# Sequence variants of a two-helix minibinder against a DUF930 domain-containing protein

The target is a DUF930 domain-containing protein from Pseudomonadota. None of the binders described here has been made or assayed; their structures and their effects on binding are all computed predictions.

Target sequence: MSRRFMMAVGLGFLLAPAASAAPLEDTLAKMSPEFRAHQVCILRGLTAVRQEPALRKADRMKTSIFRPAVVEGTKLTASGGAVRAAGHWYALSFTCDLSGDWKKATSFSFVLGREIPQGDWERLGLWR

Starting binder sequence, the first working design: DEEEDEEETESSLRILFQDLLDMFNEFQNSSGGSPEGKPIAEELLKQLKILMSAFKKLLSKQQ

Predicted starting complex, target first:
């Protein structure tokens, strides 16, 4: 029993971590921490905002269009962000809490703002 | 479902890749060629390569 368990530990190294590792999480772990934090919060944010009927087709999110997002400890705060849904951009304020390794968002809350007029998109670096 | 997990991963990688690509293009259109901008452009390219490698592995798995 115990001798088989020790040999199985070596096999478990080959089977469990590599086979169960999510390609997305592994990819995020390779990214620099600041980019990782923004990217993790964008993915969680897109899922969260899709609960709003107007944002059901949300497919892009920016953290820093009107003001730079701030990362302090494990919290990303975006007071000047934006989200695109169905070809329209909307102002978005949000707070995103991160796990200690910044690979996952542990919470996300947002306030949907006004639609951003198309005449402002170029100045803000927004694309259709 | 396992099939849904792979589709979700692909969608997430595509979203992240497009976000960094947009950021890179915007940077290049504004001042990416300046001495101050060069390190930023190089960092963005590193992140894009990481995402591209992950996306390529996912596509080869789908055949």
């Amino acid at each position: 029993m115990s001798r088989r368990f020790m040999m199985a530990v070596g096999l478990g190294f080959l089977l469990a971590p590599a086979a169960s590792a999510a390609p997305l999480e592994d990819t995020l772990a390779k990214m620099s921490p600041e980019f990782r934090a923004h990217q993790v919060c964008i993915l969680r944010g897109l899922t969260a905002v899709r609960q709003e009927p107007a944002l059901r087709k949300a497919d892009r999110m920016k953290t820093s269009i009107f003001r730079p997002a701030v990362v302090e400890g494990t919290k990303l705060t975006a007071s000047g962000g934006a989200v695109r849904a169905a070809g329209h951009w909307y102002a978005l304020s949000f707070t995103c809490d991160l796990s200690g390794d910044w690979k996952k968002a542990t919470s996300f809350s947002f306030v949907l703002g006004r639609e951003i007029p198309q005449g402002d998109w170029e100045r803000l670096g927004l694309w259709r | 479902d396992e099939e849904e997990d792979e589709e979700e991963t692909e969608s997430s990688l595509r979203i992240l890749f497009q976000d960094l690509l947009d950021m890179f293009n915007e940077f290049q259109n504004s001042s990416g060629g300046s001495p101050e901008g060069k390190p930023i452009a190089e960092e963005l390219l590193k992140q894009l390569k990481i995402l591209m490698s992950a996306f390529k592995k996912l596509l080869s798995k789908q055949q």

1. The first variant carries p.Leu13Val, in helix 1 of the binder, where Leu13 packs against Leu24 and Thr27 of the target. Once p.Leu13Val is made, the binder will, by prediction, grip the target more loosely than the working design does. The model finds no reliable placement for the variant, so Val13 has no contacts to report. Valine is as nonpolar as leucine but shorter, and may fill this site less well. The working design stays unchanged.

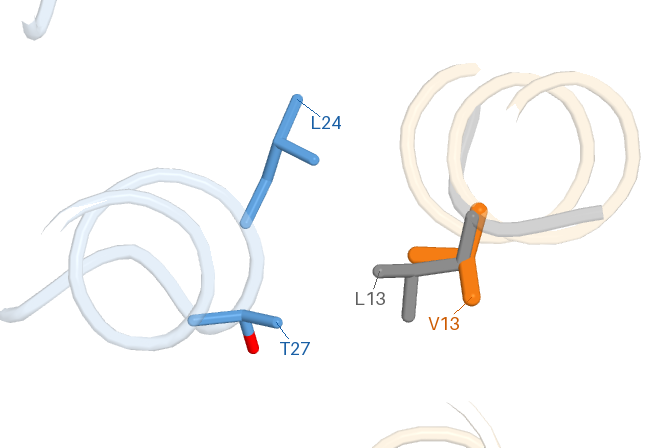
Close-up of p.Leu13Val, with the old side chain in gray, the new one in orange and the target's Leu24 and Thr27 in blue. These views use one predicted model apiece and draw its polar contacts as dashes; the description keeps to bonds found in a majority of the models.

2. The second variant combines p.Leu44Met and p.Ile50Thr, both in helix 2. In the working design, Leu44 lies against the target's Phe35, and Ile50 against its Lys30 and Met31. With both mutations, the binder may well bind the target less avidly, according to the prediction. Neither new residue is placed with confidence. Threonine is more polar than isoleucine, which could weaken a nonpolar contact, but the pair cannot be separated. The working design is kept.

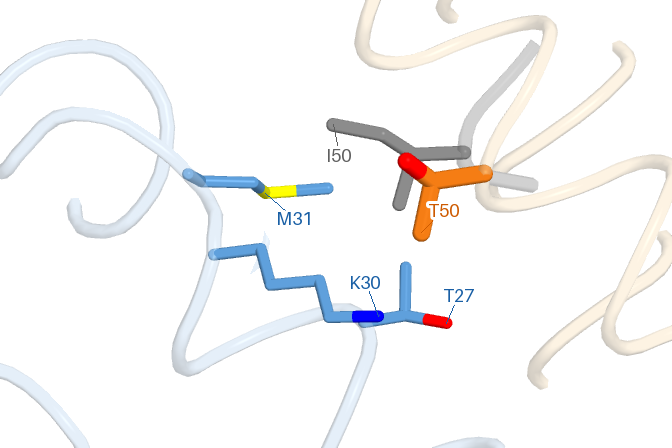
Close-up of p.Ile50Thr, with the target's Thr27, Lys30 and Met31.

3. The third variant joins p.Leu13Val to p.Glu26His, near the end of helix 1. Leu13 still covers the target's Leu24 and Thr27, while Glu26 only grazes Leu124 and Gly125. The pair is worth a look, because it is predicted to impair binding to the target. Again no dependable pose emerges. The result matches that of p.Leu13Val alone, so the shorter side chain may be enough to explain it, and the effect of His26 remains unknown. Neither mutation is carried forward.

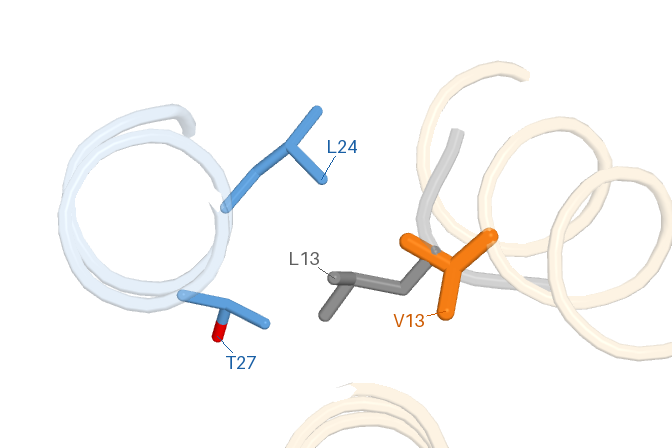
Close-up of p.Leu13Val in the variant that also carries p.Glu26His, with the target's Leu24 and Thr27.

4. The fourth variant places serine at two sites, p.Leu16Ser in helix 1 and p.Gln47Ser in helix 2. Leu16 packs on the target's Gln39 and Leu43; Gln47 packs on Met31 and Phe35, and its side chain hydrogen-bonds to the backbone of Ser32. The binder bearing both mutations is predicted to engage the target less tightly than the working design does. The model offers no trustworthy contacts for either serine. Both replacements are small, so lost contact area is a plausible cause, though the two contributions stay entangled. The working design stands.

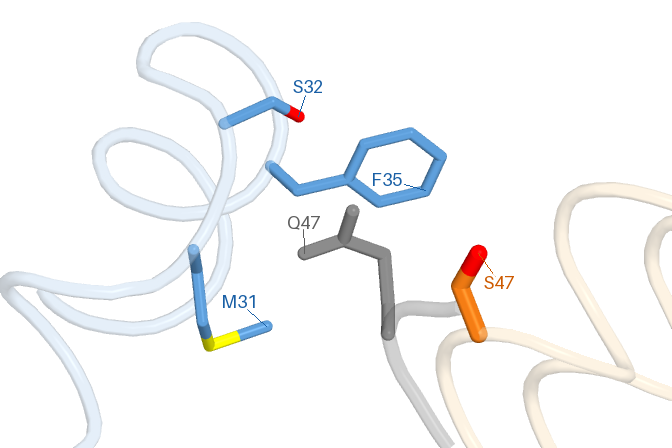
Close-up of p.Gln47Ser, with the target's Met31, Ser32 and Phe35.

5. The fifth variant returns to helix 1 with p.Leu13Gln, replacing the leucine that meets the target's Leu24 and Thr27. Once p.Leu13Gln is made, the binder will, by prediction, hold the target more loosely than the working design does. Gln13 has no confident position. Glutamine is similar in length to leucine but polar, and probably suits the neighborhood of Leu24 poorly. The working design remains as it was.

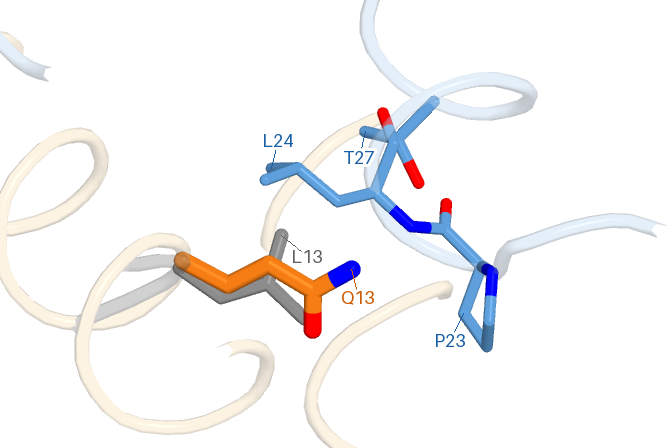
Close-up of p.Leu13Gln, with the target's Pro23, Leu24 and Thr27.

6. The sixth variant pairs p.Leu20Asp in helix 1 with p.Glu43Val in helix 2. Leu20 packs on the target's Phe35 and Gln39; Glu43 also touches Phe35 and hydrogen-bonds to Ser32. With these two mutations, the binder may well bind the target less avidly, in the model's estimate. No firm pose is available for either residue. One mutation puts a charge beside an aromatic ring and the other removes a polar partner for Ser32; either could contribute. Neither is retained.

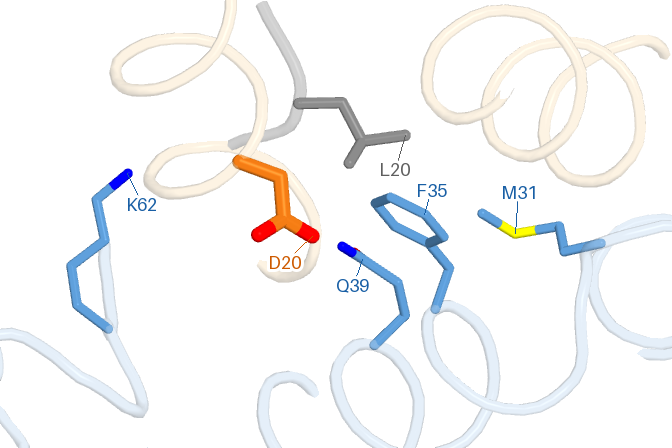
Close-up of p.Leu20Asp, with the target's Met31, Phe35, Gln39 and Lys62.

7. The seventh variant introduces two charges into helix 2, p.Leu44Arg and p.Leu51Glu. Leu44 rests on the target's Phe35, and Leu51 comes only marginally near Thr27 and Met31. The pair is worth a look, because it is predicted to impair binding to the target. The new side chains cannot be located with confidence. Charged groups are likely to be poor substitutes for leucine beside nonpolar residues, but the variant does not show which one matters more. The working design is unchanged.

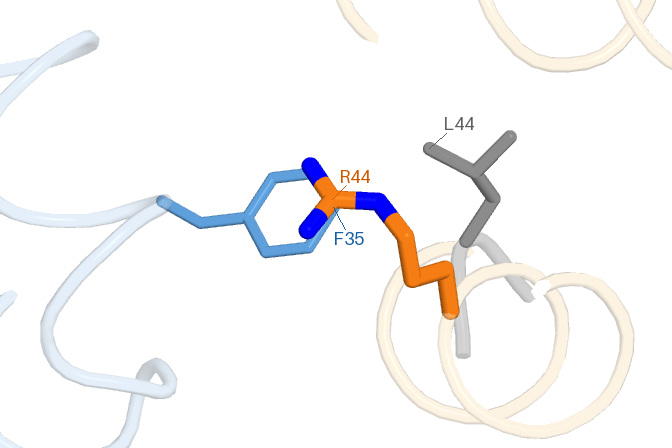
Close-up of p.Leu44Arg, with the target's Phe35.

8. The eighth variant carries p.Asp5Phe and p.Leu16Val, both in helix 1. Asp5 has no steady contact with the target, whereas Leu16 packs on its Gln39 and Leu43. The binder bearing both mutations is predicted to engage the target far more tightly than the working design does. Phe5 now packs on Ser20, and Val16 keeps its two neighbors and adds Met31. Elsewhere, the binder's Leu20 reaches Met31, Gln47 hydrogen-bonds to Ser32, and Leu51 packs on Thr27. The broader contact fits the gain, but the two mutations are not separated. This variant becomes the working design.

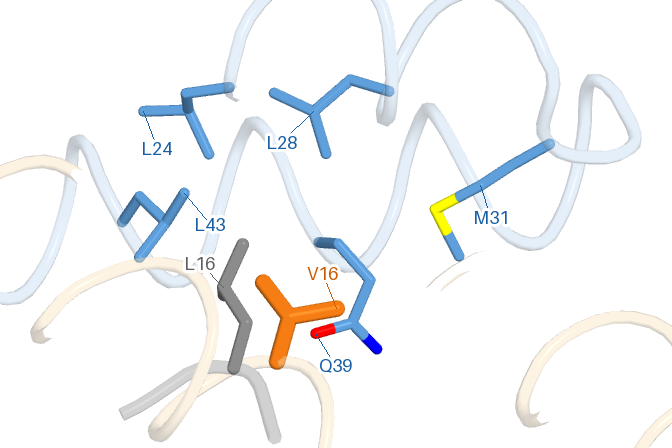
Close-up of p.Leu16Val, with the target's Leu24, Leu28, Met31, Gln39 and Leu43.

9. The ninth variant has p.Glu2Tyr, near the start of helix 1, where Glu2 makes no steady contact with the target. Once p.Glu2Tyr is made, the binder will, by prediction, grip the target about as tightly as the working design does. Tyr2 makes no steady contact either, so the exchange of a charge for an aromatic ring probably happens too far from the interface to count. The mutation is not adopted.

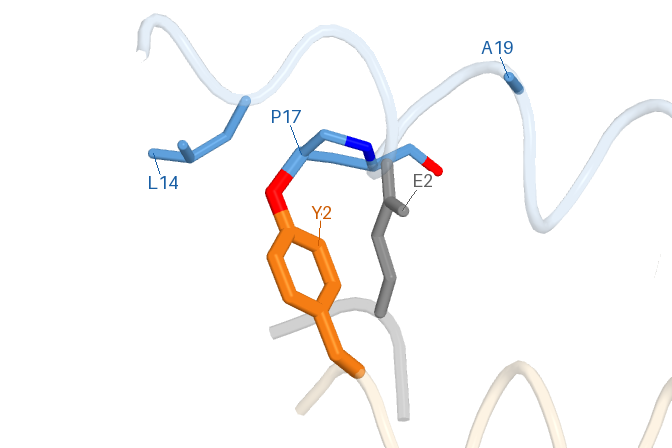
Close-up of p.Glu2Tyr, with the target's Leu14, Pro17 and Ala19.

10. The tenth variant combines p.Glu2Tyr with p.Asp22His, farther along helix 1. Glu2 is free of the target, while Asp22 forms a salt bridge with Lys62 and packs on Trp127. With both mutations, the binder may well bind the target just as before, as far as the prediction can tell. Tyr2 brushes Ala16, Pro17 and Ala19. His22 gives up the salt bridge, but packs on Gly125 and Trp127 and hydrogen-bonds to the backbone of Gly125. Binder Gln18 exchanges packing on Arg60 for a hydrogen bond to it, and Met23 loses Phe35. Gains and losses may offset each other. The working design is retained.

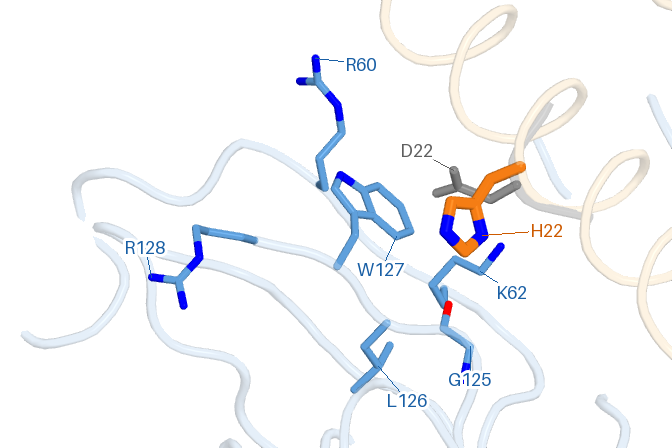
Close-up of p.Asp22His, with the target's Arg60, Lys62, Gly125, Leu126, Trp127 and Arg128.

11. The eleventh variant pairs p.Thr9Ala in helix 1 with p.Leu58Thr in helix 2. Thr9 packs on the target's Pro23 and Leu24; Leu58 has no steady contact with it. The pair is worth a look, because it is predicted to impair binding to the target severely. No reliable pose is found. Alanine is smaller than threonine and may cover Pro23 and Leu24 less fully, yet that seems a modest change for so large a loss, and the contacts do not settle the matter. Both mutations are dropped.

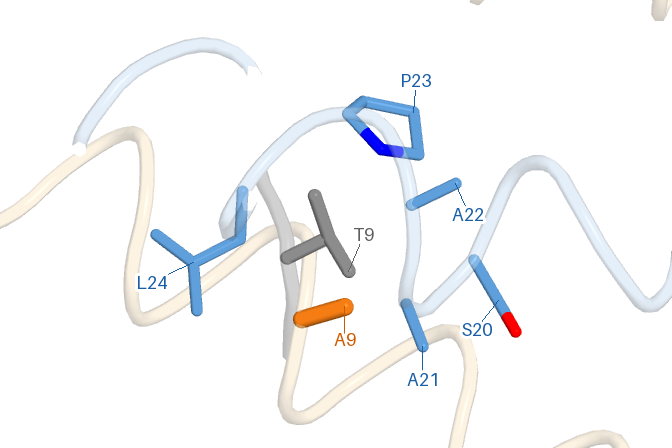
Close-up of p.Thr9Ala, with the target's Ser20, Ala21, Ala22, Pro23 and Leu24.

12. The twelfth variant carries p.Gln18Asp, in helix 1, where Gln18 packs on the target's Arg60. The binder bearing p.Gln18Asp is predicted to engage the target as tightly as the working design does. Asp18 makes only slight contact with Arg60. Its negative charge suits an arginine in principle, but with so little contact it may bring no benefit. The working design does not change.

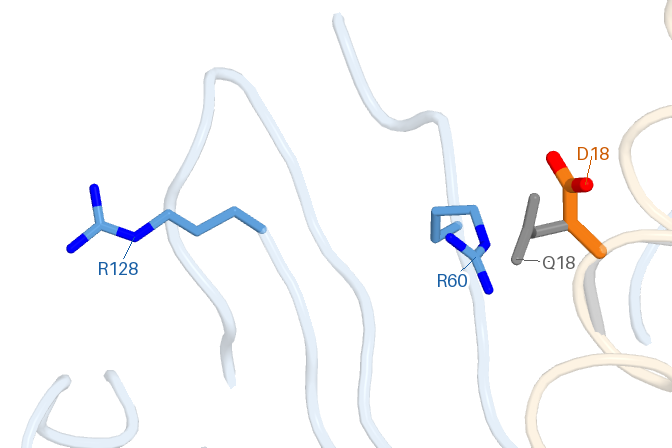
Close-up of p.Gln18Asp, with the target's Arg60 and Arg128.

13. The thirteenth variant has p.Asp19Asn, in helix 1. Asp19 packs on and hydrogen-bonds to the target's Gln39, and forms a salt bridge with Lys62. Once p.Asp19Asn is made, the binder will, by prediction, grip the target far more loosely than the working design does. Asn19 has no confident placement. Asparagine is nearly the same size as aspartate but uncharged, so losing the attraction to Lys62 is the likely reason. The mutation is not kept.

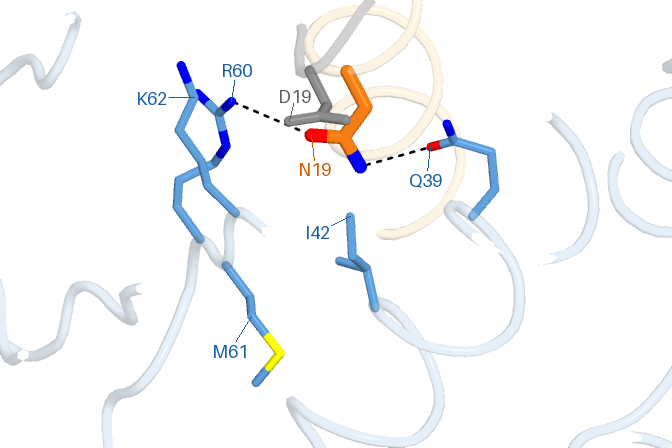
Close-up of p.Asp19Asn, with the target's Gln39, Ile42, Arg60, Met61 and Lys62.

14. The fourteenth variant alters two neighboring helix 1 contacts, p.Leu13Tyr and p.Val16Gly. Leu13 packs on the target's Leu24 and Thr27; Val16 packs on Met31, Gln39 and Leu43. With both mutations, the binder may well bind the target much less avidly, the model predicts. Neither residue settles into a credible pose. Tyrosine is bulkier than leucine and glycine has no side chain to fill the space, so both could do harm, in unknown proportion. The working design remains in place.

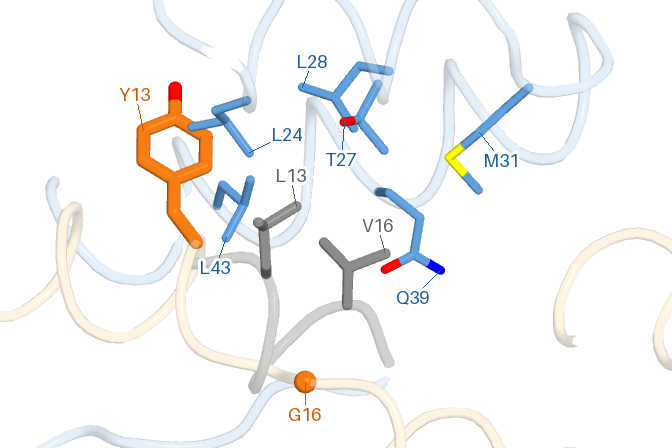
Close-up of p.Leu13Tyr and p.Val16Gly, with the target's Leu24, Thr27, Leu28, Met31, Gln39 and Leu43.

15. The fifteenth variant joins p.Phe5Ile and p.Glu26Leu, at opposite ends of helix 1. Phe5 packs on the target's Ser20, and Glu26 skims Leu124 and Gly125. The pair is worth a look, because it is predicted to improve binding to the target. The contacts do not explain why: Ile5 has no steady contact, Leu26 only approaches Gly125, and binder Met23 no longer packs on Phe35. Removing a charge near Leu124 may help, but the two effects are not isolated. Both mutations enter the working design.

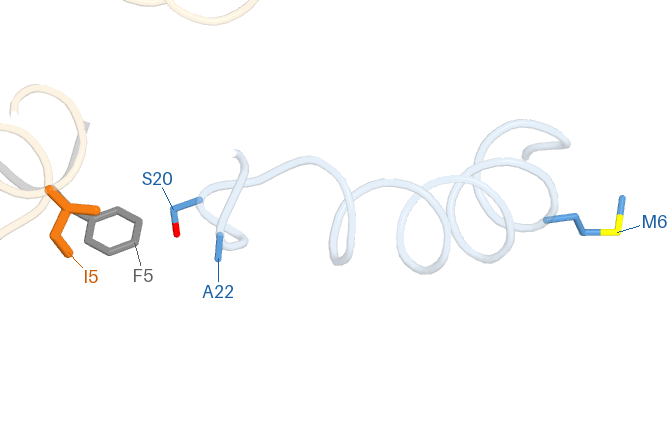
Close-up of p.Phe5Ile, with the target's Met6, Ser20 and Ala22.

16. The sixteenth variant tests p.Asp19Asn again, now in the updated background. Asp19 still packs on and hydrogen-bonds to the target's Gln39 and pairs with Lys62. The binder bearing p.Asp19Asn is predicted to engage the target less tightly than the working design does. This time Asn19 is placed: it keeps the hydrogen bond to Gln39 and gains one to the backbone of Met61, but the salt bridge is gone, and binder Leu51 loses Met31. The missing charge again offers the simplest explanation. Asp19 is kept.

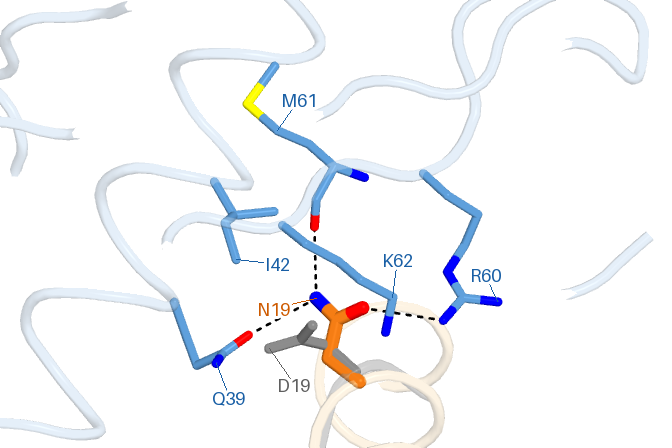
Close-up of p.Asp19Asn in the updated background, with the target's Gln39, Ile42, Arg60, Met61 and Lys62.

17. The seventeenth variant carries p.Asn29Arg, at the end of helix 1, where Asn29 has no steady contact with the target. Once p.Asn29Arg is made, the binder will, by prediction, grip the target more tightly than the working design does. The Arg29 side chain hydrogen-bonds to the backbone of Glu122 and Arg123, and binder Met23 packs on Phe35 again. Arginine is longer than asparagine, which probably lets it reach this part of the target. The variant becomes the working design.

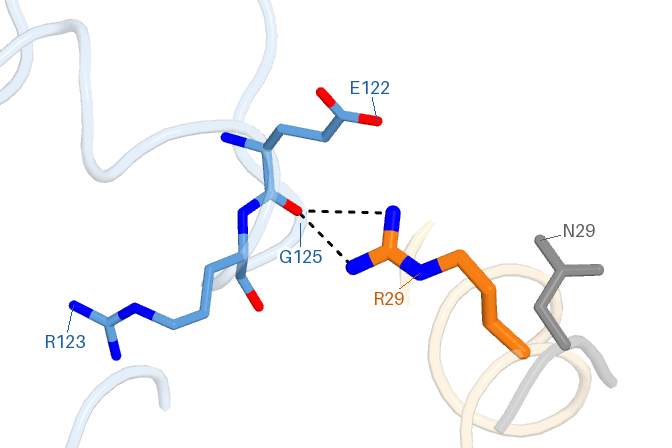
Close-up of p.Asn29Arg, with the target's Glu122, Arg123 and Gly125.

18. The eighteenth variant combines p.Val16Glu and p.Asp22Leu in helix 1. Val16 packs on the target's Met31, Gln39 and Leu43; Asp22 forms a salt bridge with Lys62, and packs on and hydrogen-bonds to Trp127. With both mutations, the binder may well bind the target much less avidly, according to the model. No dependable contacts are available. A charge is added at a largely nonpolar site and another is removed beside Lys62; either change could be costly. Neither is accepted.

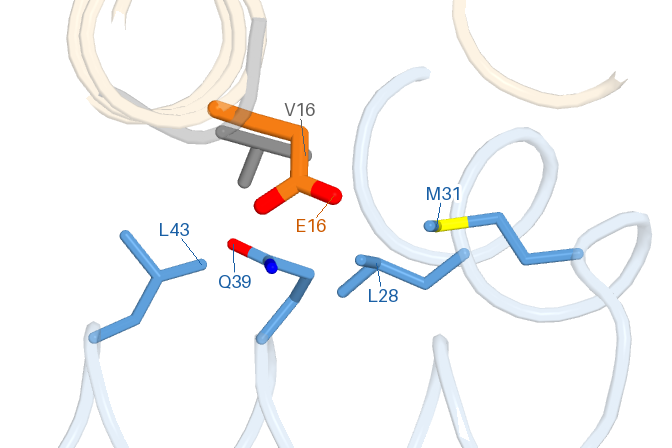
Close-up of p.Val16Glu, with the target's Leu28, Met31, Gln39 and Leu43.

19. The nineteenth variant revisits p.Gln18Asp in the current background, where Gln18 makes only light contact with the target's Arg60 and Lys62. The mutation is worth a look, because it is predicted not to move binding to the target. Asp18 now forms a salt bridge with Arg60, and binder Ile15 packs on the same residue. The added charge pairing seems to bring no net gain, and the contacts do not show why. Gln18 stays.

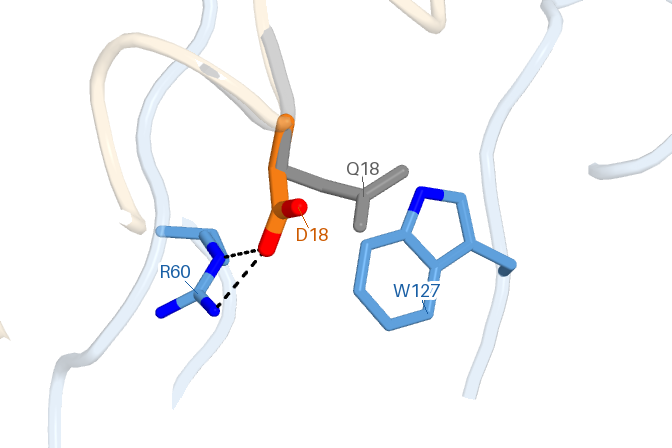
Close-up of p.Gln18Asp in the current background, with the target's Arg60 and Trp127.

The best design overall is therefore the variant with p.Asn29Arg, which also carries Ile5, Val16 and Leu26. It is predicted to bind far better than the starting design.

Final binder sequence: DEEEIEEETESSLRIVFQDLLDMFNLFQRSSGGSPEGKPIAEELLKQLKILMSAFKKLLSKQQ

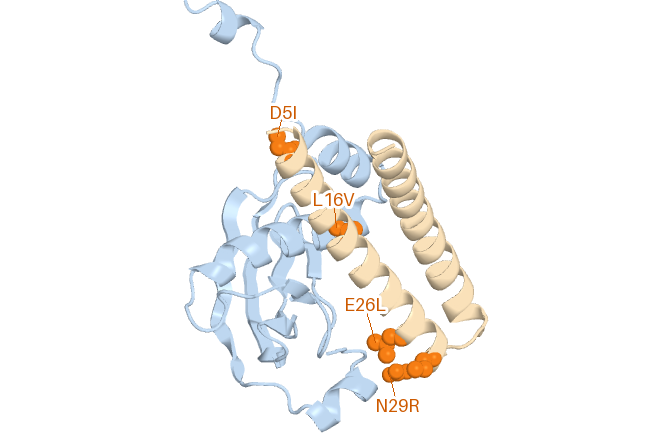
The whole final complex, with the target in pale blue, the binder in pale orange and the side chains that differ from the start as orange spheres.

Taken together, the predictions favor a binder that sets a nonpolar face of two helices against this target. At position 13, leucine is preferred: valine and glutamine each fare worse alone, and tyrosine fares badly alongside a second mutation. Position 16 appears to want a medium-sized nonpolar side chain, with valine in the best design; serine, glycine and glutamate all appear in weaker variants, though never alone. Leu20, Leu44 and Ile50 are best left nonpolar near Phe35, Met31 and the carbon chain of Lys30, a lesson that also rests on paired mutations.

Charge matters at chosen points. Asp19 should keep its negative charge for Lys62, as asparagine is worse in both backgrounds. Asp22 also faces Lys62, but histidine seems tolerated there. A long, positively charged arginine at position 29 is favored for reaching the backbone of Glu122 and Arg123. Leucine at position 26 is promising, though its share of the gain is unresolved. Positions 2 and 18 offer little return in the changes tried. What the predictions advise against is a polar or charged residue in the nonpolar face, a shortened Leu13, or the loss of Asp19's charge.